The target's site asks a binder to solve two chemical problems at once. One part is greasy: the target's M1, F38, W109 and F114 offer broad nonpolar and aromatic surface, with P35 close by. The other part is charged and polar. Here the target's E33, K34 and E37 sit beside the proline, and a helical stretch carries K22, N23 and E31 around the small residues A26, L27, A29 and A30. A side chain that suits one part may be wasted, or even unwelcome, a few residues away.

The target is L-dopachrome isomerase from a bacterium, and its sequence is: MPYLKIQTNLPLTKKAERNVLKNASALVAAELEKPEEFVMVAIQPDTPMLFSGSDDPVAFLELKSVGLPGRKTKRLSQALCALIKDHLGVPEERVYVKFIDVNRGMWGWKGGTF

The binder is a small protein of three helices. Helix 1 brings F17, L20 and D24 to the target's P35, E37 and F38. Helix 2 lays V41 and L44 against the target's small helical residues, and M48, Y49 and R51 near E33, K34 and P35. Helix 3 and the two chain ends, with L2, F74, Y75, Y77 and V78, cover the aromatic patch and its surroundings. The starting sequence is: SLLDVTDEEAEKFIEEFAKLVERDMKKAKKIIREKGEGAEVAKLTLKMYKRFMRLYRRYKRNGEDPREFYRFIFYKYV

Computed backbone of the complex, before any changes:
């Protein structure tokens, strides 16, 4: 059950938003080895943000999942940063990615928990 | 817990999940064949689905416990 949230200070067209969401959803599914049907992705463009005191292009990503092993986070960071650079043009040094491995009892779905 | 299911509920979910995998394998194969955007990601997805389908065929062939296979699917793929 992965959830990826993408925040950026960049304005995006609706087409650019759809493209990033589509590619991010497929990427997360493949890298976590989970069917894409269980992947949720959200994007929040036009967000006031500073990094290093600068409002140059920046992005913050948060990936939460039940079953997010630490051994995968290096590859996920590389893949997600590349995706953001390729689709949004944000330099990789201005992209943060936070990973949260969620305990099953803390994740709800269909009125239950895992 | 979503893991507390009857044999019938587990069997139903397993069959629905296998249909979802087969459908998504067809989509992944098409993306790869057409060499479109996301073909490399689709190759990874297809590898995972082939691995699942091997386990699913074993489950069916060996008459494995449906609740145990259901819990495995949830642990690994959900």
């Amino acid at each position: 059950m992965p959830y990826l949230k993408i925040q950026t200070n960049l304005p995006l067209t609706k087409k650019a938003e759809r493209n990033v969401l589509k590619n991010a959803s497929a990427l997360v599914a493949a890298e976590l080895e989970k069917p894409e049907e269980f992947v949720m992705v959200a994007i929040q463009p036009d967000t006031p943000m500073l990094f290093s005191g600068s409002d140059d292009p920046v992005a913050f990503l948060e990936l939460k999942s039940v079953g997010l092993p630490g051994r995968k986070t290096k590859r996920l960071s590389q893949a997600l940063c590349a995706l953001i650079k390729d689709h949004l043009g944000v330099p990789e040094e201005r992209v943060y990615v936070k990973f949260i491995d969620v305990n099953r009892g803390m994740w709800g779905w269909k009125g239950g928990t895992f | 817990s979503l893991l507390d299911v009857t044999d019938e509920e587990a069997e139903k979910f397993i069959e629905e999940f296998a249909k979802l995998v087969e459908r998504d394998m067809k989509k992944a194969k098409k993306i790869i064949r057409e060499k479109g955007e996301g073909a490399e990601v689709a190759k990874l997805t297809l590898k995972m689905y082939k691995r699942f389908m091997r386990l699913y065929r074993r489950y069916k062939r060996n008459g494995e416990d449906p609740r145990e296979f259901y819990r495995f699917i949830f642990y690994k793929y959900v």

Everything reported here, structures and effects alike, is computed; no binding has been measured. To rank higher therefore means only to be predicted to bind better. Each variant is compared with the best design so far, and a mutation is kept only if its variant ranks higher.

## V41→Y

The first variant carries V41→Y, in helix 2. It ranks higher than the starting design and becomes the best design so far. V41 packs against the target's A26 and L27; Y41 keeps both contacts and extends to A30. Elsewhere, the binder's E37 now also packs against the target's N23. A likely reason for the gain is size: the larger aromatic ring covers more of a surface built from small residues.

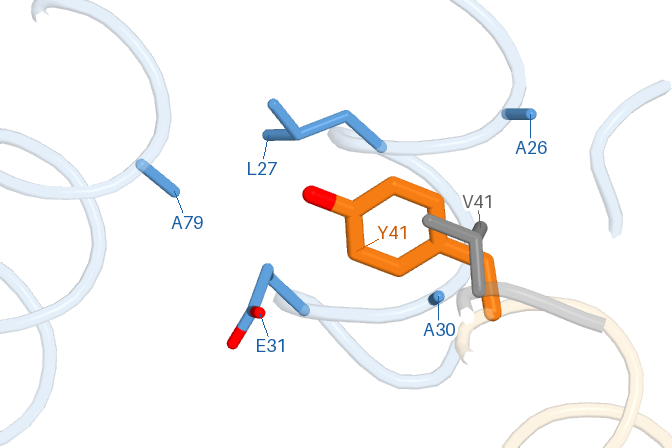
Close-up of V41→Y, with the old side chain in gray, the new one in orange and the target's A26, L27, A30, E31 and A79 in blue. Only one of the repeated predictions is pictured each time, with dashes for its possible hydrogen bonds; some don't hold up in repeat predictions, and the text doesn't count them.

## S1→T + Y77→A

This variant joins S1→T, at the start of the chain, to Y77→A, near the end of helix 3. It ranks far lower and is dropped. In the best design so far, S1 only grazes the target's T113 and F114, while Y77 packs against P35. The variant has no reliably predicted binding pose, so there are no new contacts to compare. Alanine removes the whole aromatic ring, which may well matter more than the small change at S1, but the pair does not separate the two.

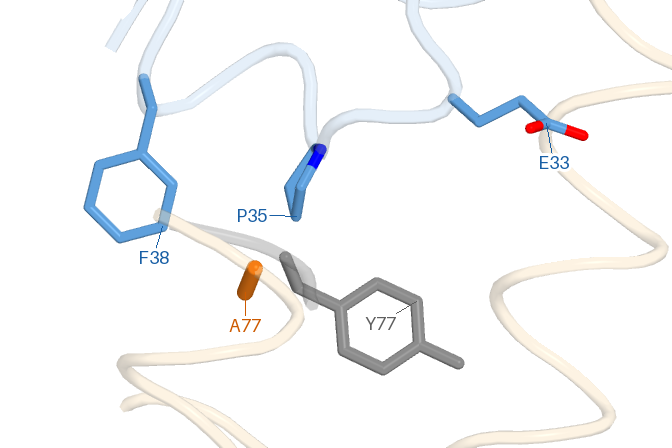
Close-up of Y77→A, with the target's E33, P35 and F38.

## Y49→L

Here the mutation is Y49→L, in helix 2. The variant ranks higher and replaces the best design so far. The contacts do not explain why: Y49 packs against the target's P35, whereas L49 makes no lasting contact with the target at all. The contact with P35 at this position is evidently not needed in the model, and the source of the gain remains open.

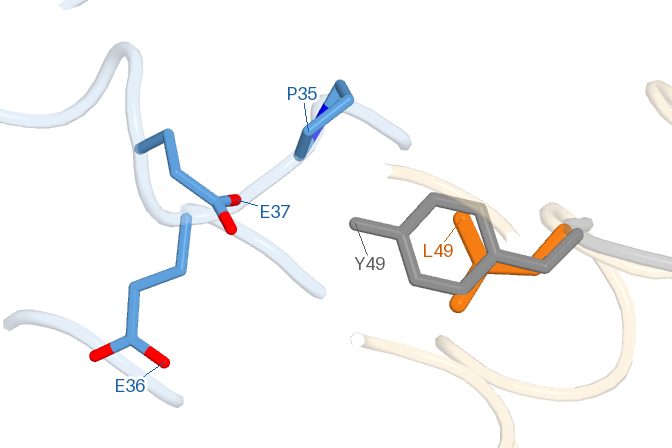
Close-up of Y49→L, with the target's P35, E36 and E37.

## L2→V + Y77→I

L2→V, in the opening loop, is combined with Y77→I, in helix 3. The modelled interaction becomes far weaker, and the variant is set aside. L2 packs against the target's W109, G112, T113 and F114, and its backbone hydrogen-bonds to the backbone of T113. Y77 by now has only marginal contact with E33, K34, P35 and F38. Again no dependable pose is predicted. Valine is smaller than leucine and isoleucine lacks the aromatic ring, so either loss could contribute; the variant does not say which dominates.

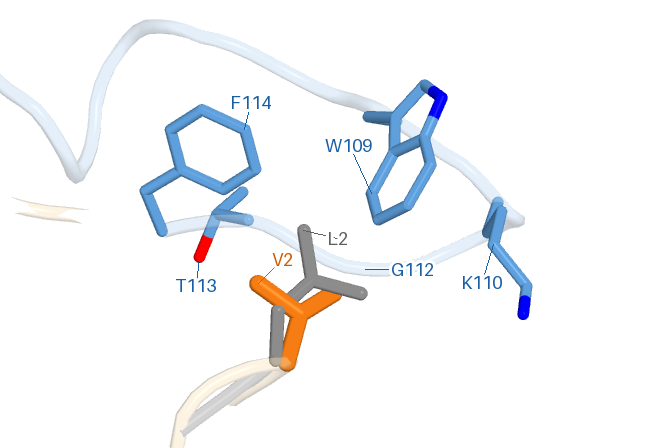
Close-up of L2→V, with the target's W109, K110, G112, T113 and F114.

## K76→R

K76→R, in helix 3, is predicted to be tolerated, with no real change in rank, and the best design so far stands. In the starting design K76 forms a salt bridge with the target's E33, but in the current one it merely skims E33 and K34. R76 does the same. The swap preserves the positive charge, which fits the neutral result.

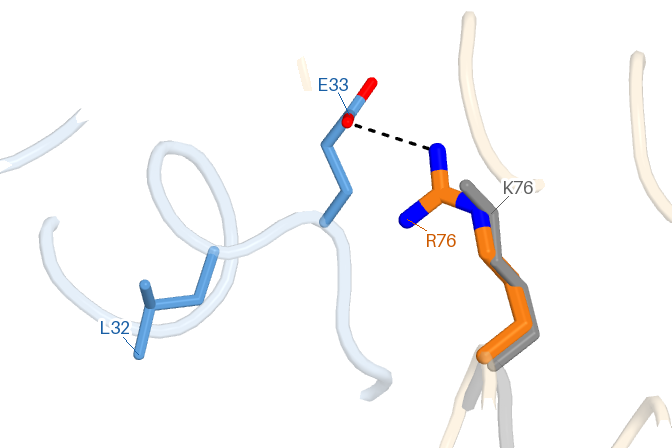
Close-up of K76→R, with the target's L32 and E33.

## M48→N

M48→N, in helix 2, is predicted to be severely damaging, and the variant is not kept. M48 lies against the target's E33 and K34, where its long, nonpolar side chain can cover the carbon portions of those charged residues. With N48 the prediction no longer settles on a trustworthy pose. Because this mutation is made alone, the drop belongs to it. The probable cause is that asparagine is shorter and polar, and so a poor substitute for methionine's greasy bulk.

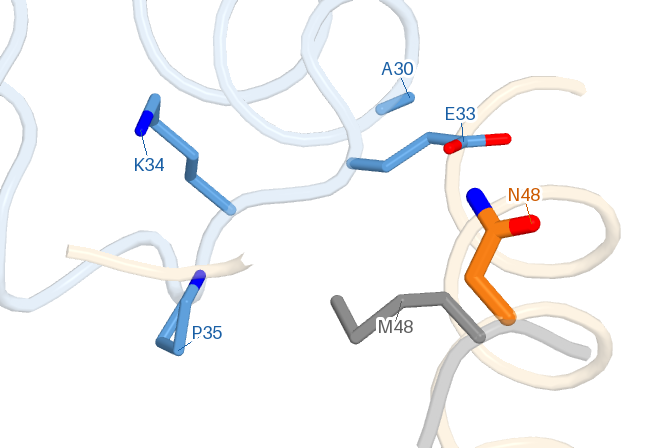
Close-up of M48→N, with the target's A30, E33, K34 and P35.

## V78→I

V78→I, at the very end of the chain, leaves the rank essentially where it was, and the best design so far is retained. V78 packs against the target's M1, F38 and F114, and its backbone hydrogen-bonds to the backbone of M1. I78 repeats every one of these contacts. Both side chains are nonpolar and branched, so a similar result is unsurprising; the extra carbon brings no visible benefit.

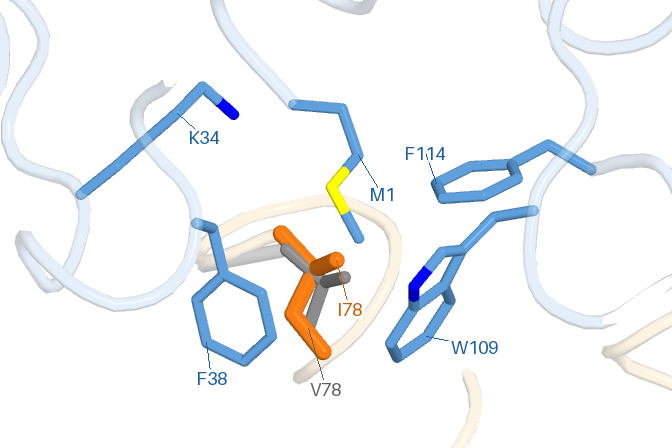
Close-up of V78→I, with the target's M1, K34, F38, W109 and F114.

## L2→F + V78→I

This variant pairs L2→F with V78→I, one mutation at each end of the chain. Its rank is practically unchanged, so neither mutation is carried forward. F2 holds the same contacts as L2, with the target's W109, G112, T113 and F114, including the backbone pairing with T113. I78 keeps its earlier contacts and adds a backbone hydrogen bond to K34, while the backbone of F74 gains one to R104. These additions do not translate into a predicted gain. An aromatic ring at position 2 appears to suit this nonpolar patch about as well as leucine does.

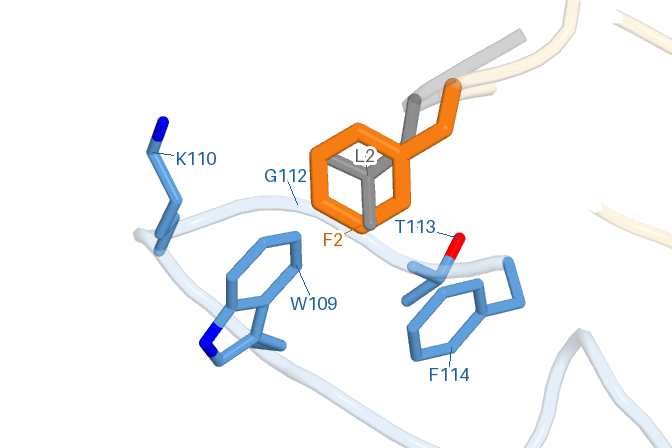
Close-up of L2→F, with the target's W109, K110, G112, T113 and F114.

## L20→M + L44→K

L20→M, in helix 1, and L44→K, in helix 2, are made together. The pair is predicted to be advantageous, and this variant becomes the best design so far. L20 packs against the target's P35 and E37; M20 also reaches F38. L44 packs against A30; K44 keeps that contact and forms a salt bridge with E31, although it also lies near the like-charged R75. In addition, the binder's M48 now touches P35. The new charge pairing is a plausible contributor, but the credit cannot be divided between the two mutations.

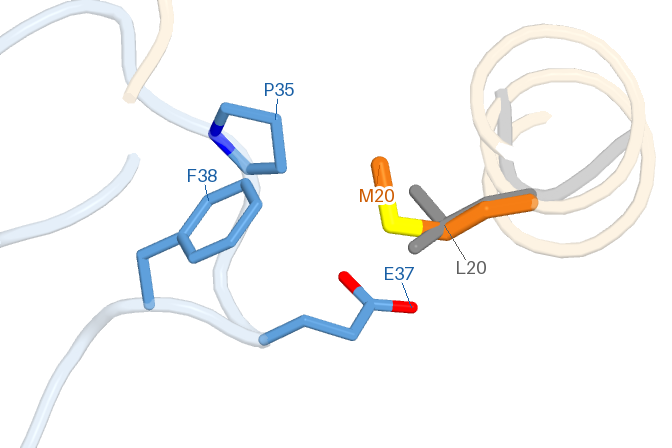
Close-up of L20→M, with the target's P35, E37 and F38.

## D24→W + Y41→N

D24→W, in helix 1, comes with Y41→N, in helix 2. The variant ranks far lower, and the best design so far remains in place. D24 sits near the target's E37, an unfavorable meeting of like charges, while Y41 packs against A26, L27 and A30. No pose can be predicted with confidence for the variant. Asparagine gives up the ring that covers the small helical residues, which may account for part of the fall, yet the large tryptophan could be equally to blame.

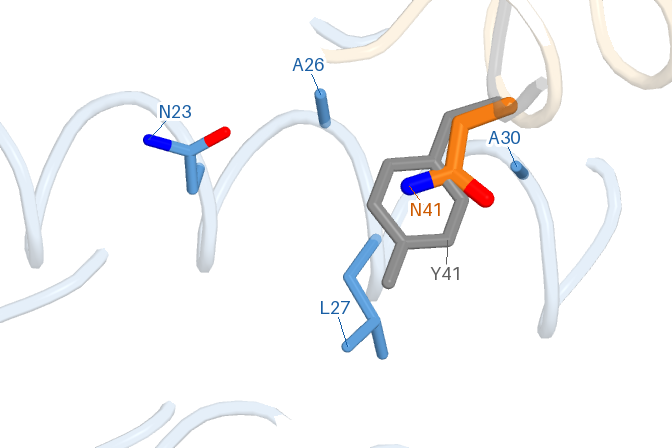
Close-up of Y41→N, with the variant laid onto the earlier design's pose and the target's N23, A26, L27 and A30 shown.

## E37→D + Y41→F

E37→D, in the loop between helices 1 and 2, is tested with Y41→F. The modelled interaction is neither stronger nor weaker to any meaningful degree, and the variant is not adopted. The binder's E37 hydrogen-bonds to the target's N23 and packs against it; the shorter D37 only just reaches that residue. F41 keeps all of Y41's contacts with A26, L27 and A30. Position 41 seems to depend on its ring more than on the hydroxyl group.

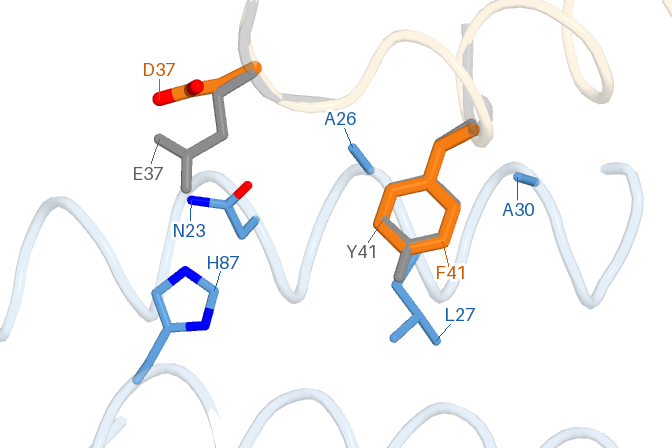
Close-up of Y41→F and E37→D, with the target's N23, A26, L27, A30 and H87.

## L3→I + R51→K

The mutations here are L3→I, in the opening loop, and R51→K, in helix 2. Together they are tolerated, with no clear shift in rank, and the best design so far is unchanged. Position 3 has no lasting contact with the target before or after. R51 forms a salt bridge with the target's E33, and K51 loses it despite carrying the same charge. That the rank holds suggests this salt bridge adds little to the prediction.

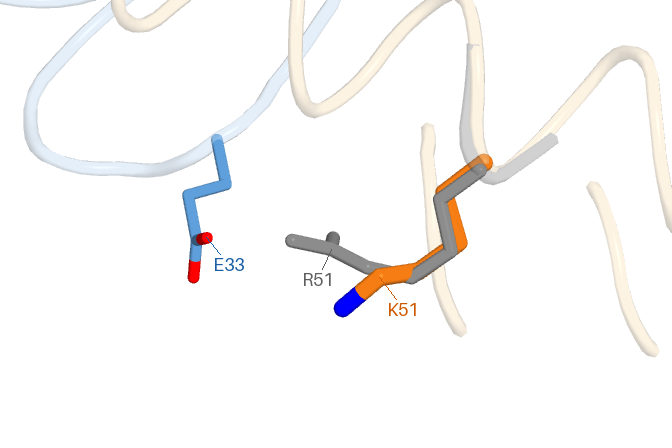
Close-up of R51→K, with the target's E33.

## R23→K + Y41→F

R23→K, in helix 1, accompanies a second test of Y41→F. The variant ranks level with the best design so far, which stays. Neither R23 nor K23 makes lasting contact with the target, and F41 again covers A26, L27 and A30 just as Y41 does. With a different partner the result is the same, which supports the view that the hydroxyl group at position 41 is dispensable.

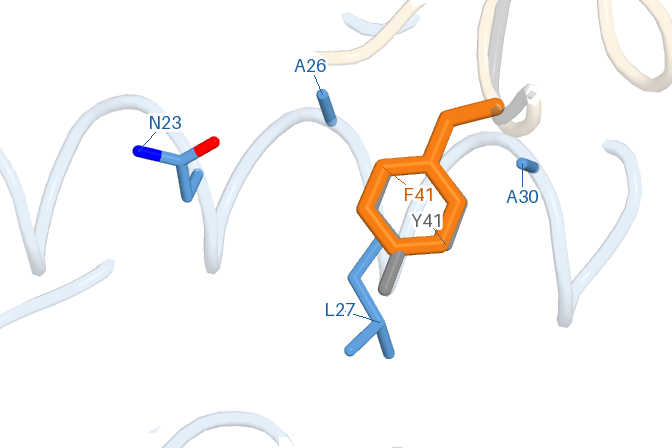
Close-up of Y41→F, with the target's N23, A26, L27 and A30.

## Y75→I

Y75→I, in helix 3, makes no appreciable difference to the rank and is not carried forward. Y75 packs against the target's R104 and makes a backbone hydrogen bond to it. I75 keeps the packing but not the hydrogen bond. Nonpolar contact with R104 seems to be enough here, with no special need for an aromatic ring.

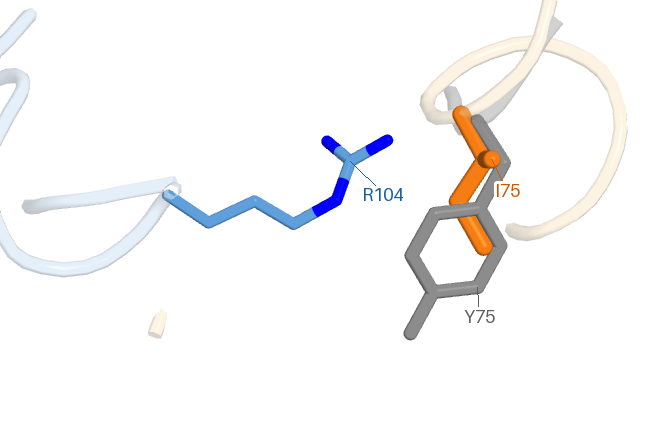
Close-up of Y75→I, with the target's R104.

## K27→E + E37→R

This variant reverses two charges: K27→E, in helix 1, and E37→R, in the following loop. It is predicted to be tolerated, ranking about where the best design so far does, and is not kept. K27 has only a slight contact with the target's E36, which E27 loses. The binder's E37 gives up its hydrogen bond and packing with N23, and R37 lightly touches N19 instead. The polar contacts at these edge positions appear to carry little weight.

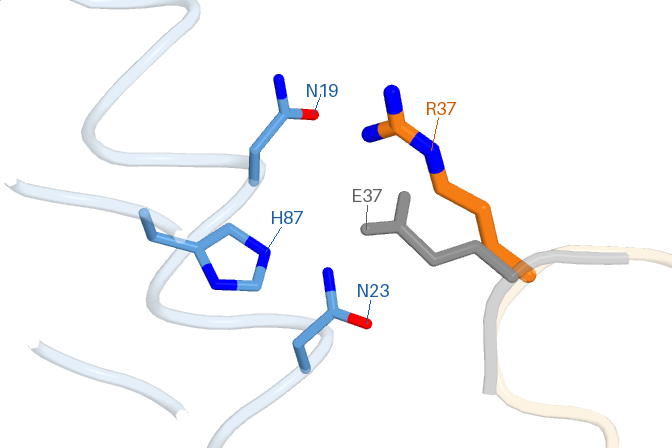
Close-up of E37→R, with the target's N19, N23 and H87.

## F17→Y

F17→Y, in helix 1, is predicted to be damaging, and the variant is rejected. The listed contacts give no sign of it: F17 and Y17 both pack against the target's P35 and F38. The only chemical difference is the added hydroxyl group, so a likely reason is that this polar group is poorly accommodated in a nonpolar setting.

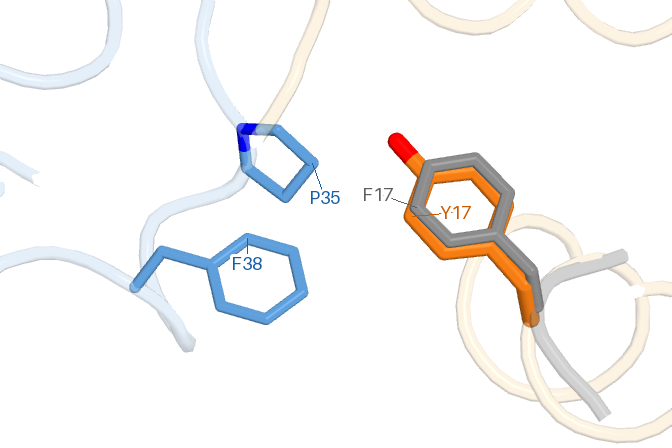
Close-up of F17→Y, with the target's P35 and F38.

## F17→L + Y75→F

F17→L, in helix 1, is paired with Y75→F, in helix 3. The rank barely moves, and the best design so far is kept. L17 stays against the target's F38 but loses P35. F75 still packs against R104 without the backbone hydrogen bond, while the backbone of K76 gains one to K34. Position 17 thus seems to accept a nonpolar side chain that is not aromatic, at least alongside Y75→F.

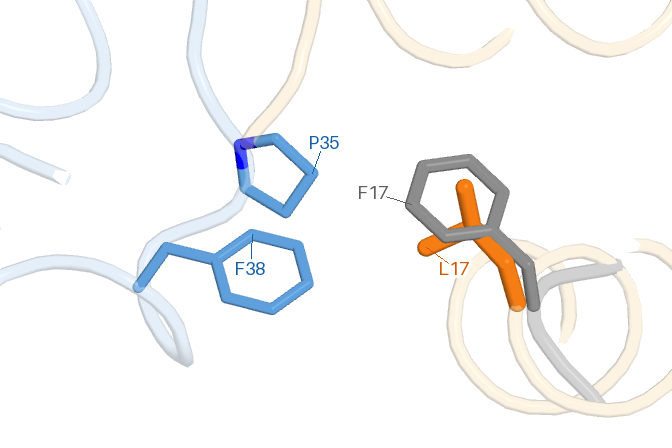
Close-up of F17→L, with the target's P35 and F38.

## G38→L + F74→M

G38→L, in the loop before helix 2, is made with F74→M, in helix 3. The variant ranks higher and becomes the best design so far. G38 has no lasting contact with the target, whereas L38 packs against K22, N23 and A26. M74 covers W109 and F114 just as F74 does. The binder's E37 loses its packing against N23. The new nonpolar contact at position 38 is the most visible candidate for the gain, but the two mutations are not tested apart.

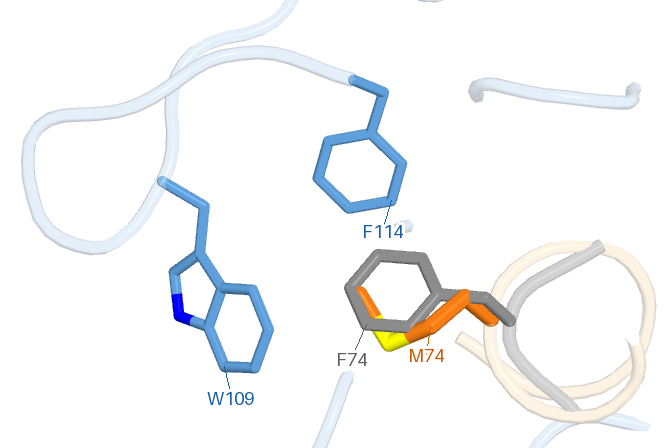
Close-up of F74→M, with the target's W109 and F114.

## M74→Q

M74→Q, in helix 3, ranks lower, and the best design so far is retained. M74 packs against the target's W109 and F114. Q74 loses both, gaining only a backbone hydrogen bond to R104. Nearby, L2 loses its contact with G112 and Y77 its contact with P35. The two side chains are similar in length, so the likely cause is polarity: an amide is a poor match for two aromatic residues.

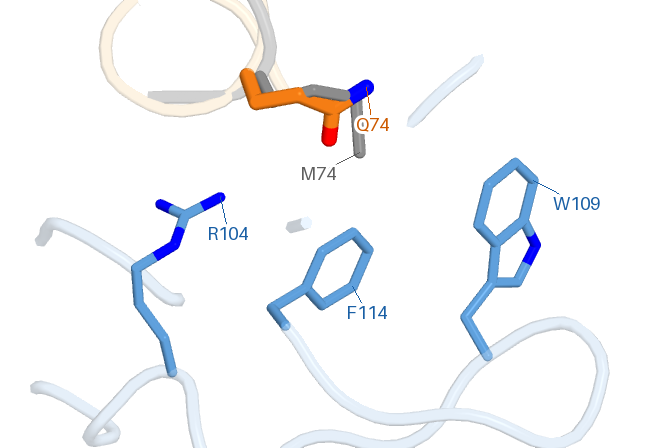
Close-up of M74→Q, with the target's R104, W109 and F114.

## The resulting design

The best design overall is the one that carries V41→Y, Y49→L, L20→M, L44→K, G38→L and F74→M. It is predicted to rank far above the starting design, and its modelled interface is confident. Its sequence is: SLLDVTDEEAEKFIEEFAKMVERDMKKAKKIIREKGELAEYAKKTLKMLKRFMRLYRRYKRNGEDPREFYRFIMYKYV

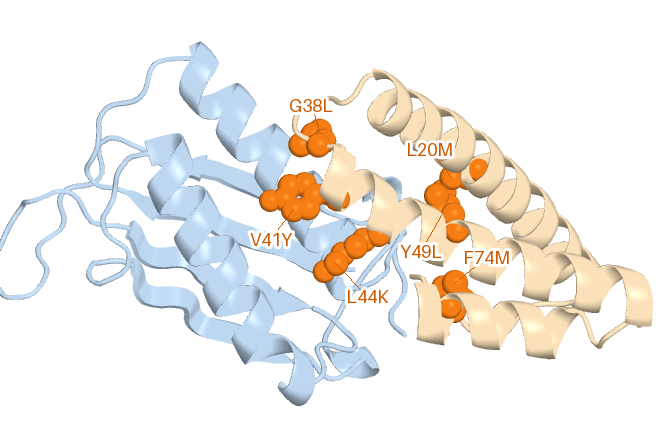
The whole final complex, with the target in pale blue, the binder in pale orange and the side chains that differ from the start shown as orange spheres.

## What this target wants from a binder

The predictions favor nonpolar cover over the target's aromatic patch. Position 74 needs a greasy side chain against W109 and F114: methionine serves, and glutamine alone weakens the modelled interaction. Positions 2 and 78 support the same patch. Leucine or phenylalanine suits the first, and valine or isoleucine the second. Position 17, against F38, accepts phenylalanine and apparently leucine, but not the hydroxyl group of tyrosine.

Around E33, K34 and P35, position 48 calls for a long nonpolar side chain; asparagine there is severely damaging. Tyrosine at 77 is best left alone, since both variants that replace it collapse, though each also changes a second residue.

Over the target's small helical residues, position 41 favors an aromatic ring, with or without a hydroxyl group. Asparagine appears only in a failed pair, so its share of the blame is uncertain. Leucine at 38 and lysine at 44, which can pair with the target's E31, are promising, but each arrives with a partner and shares the credit.

Not every contact deserves protection. The polar contacts of E37 and R51, and the backbone hydrogen bond of Y75, can be lost with little predicted cost, and Y49 is better replaced by leucine for reasons the contacts do not show. The main thing to avoid is placing polar groups where the target presents greasy surface.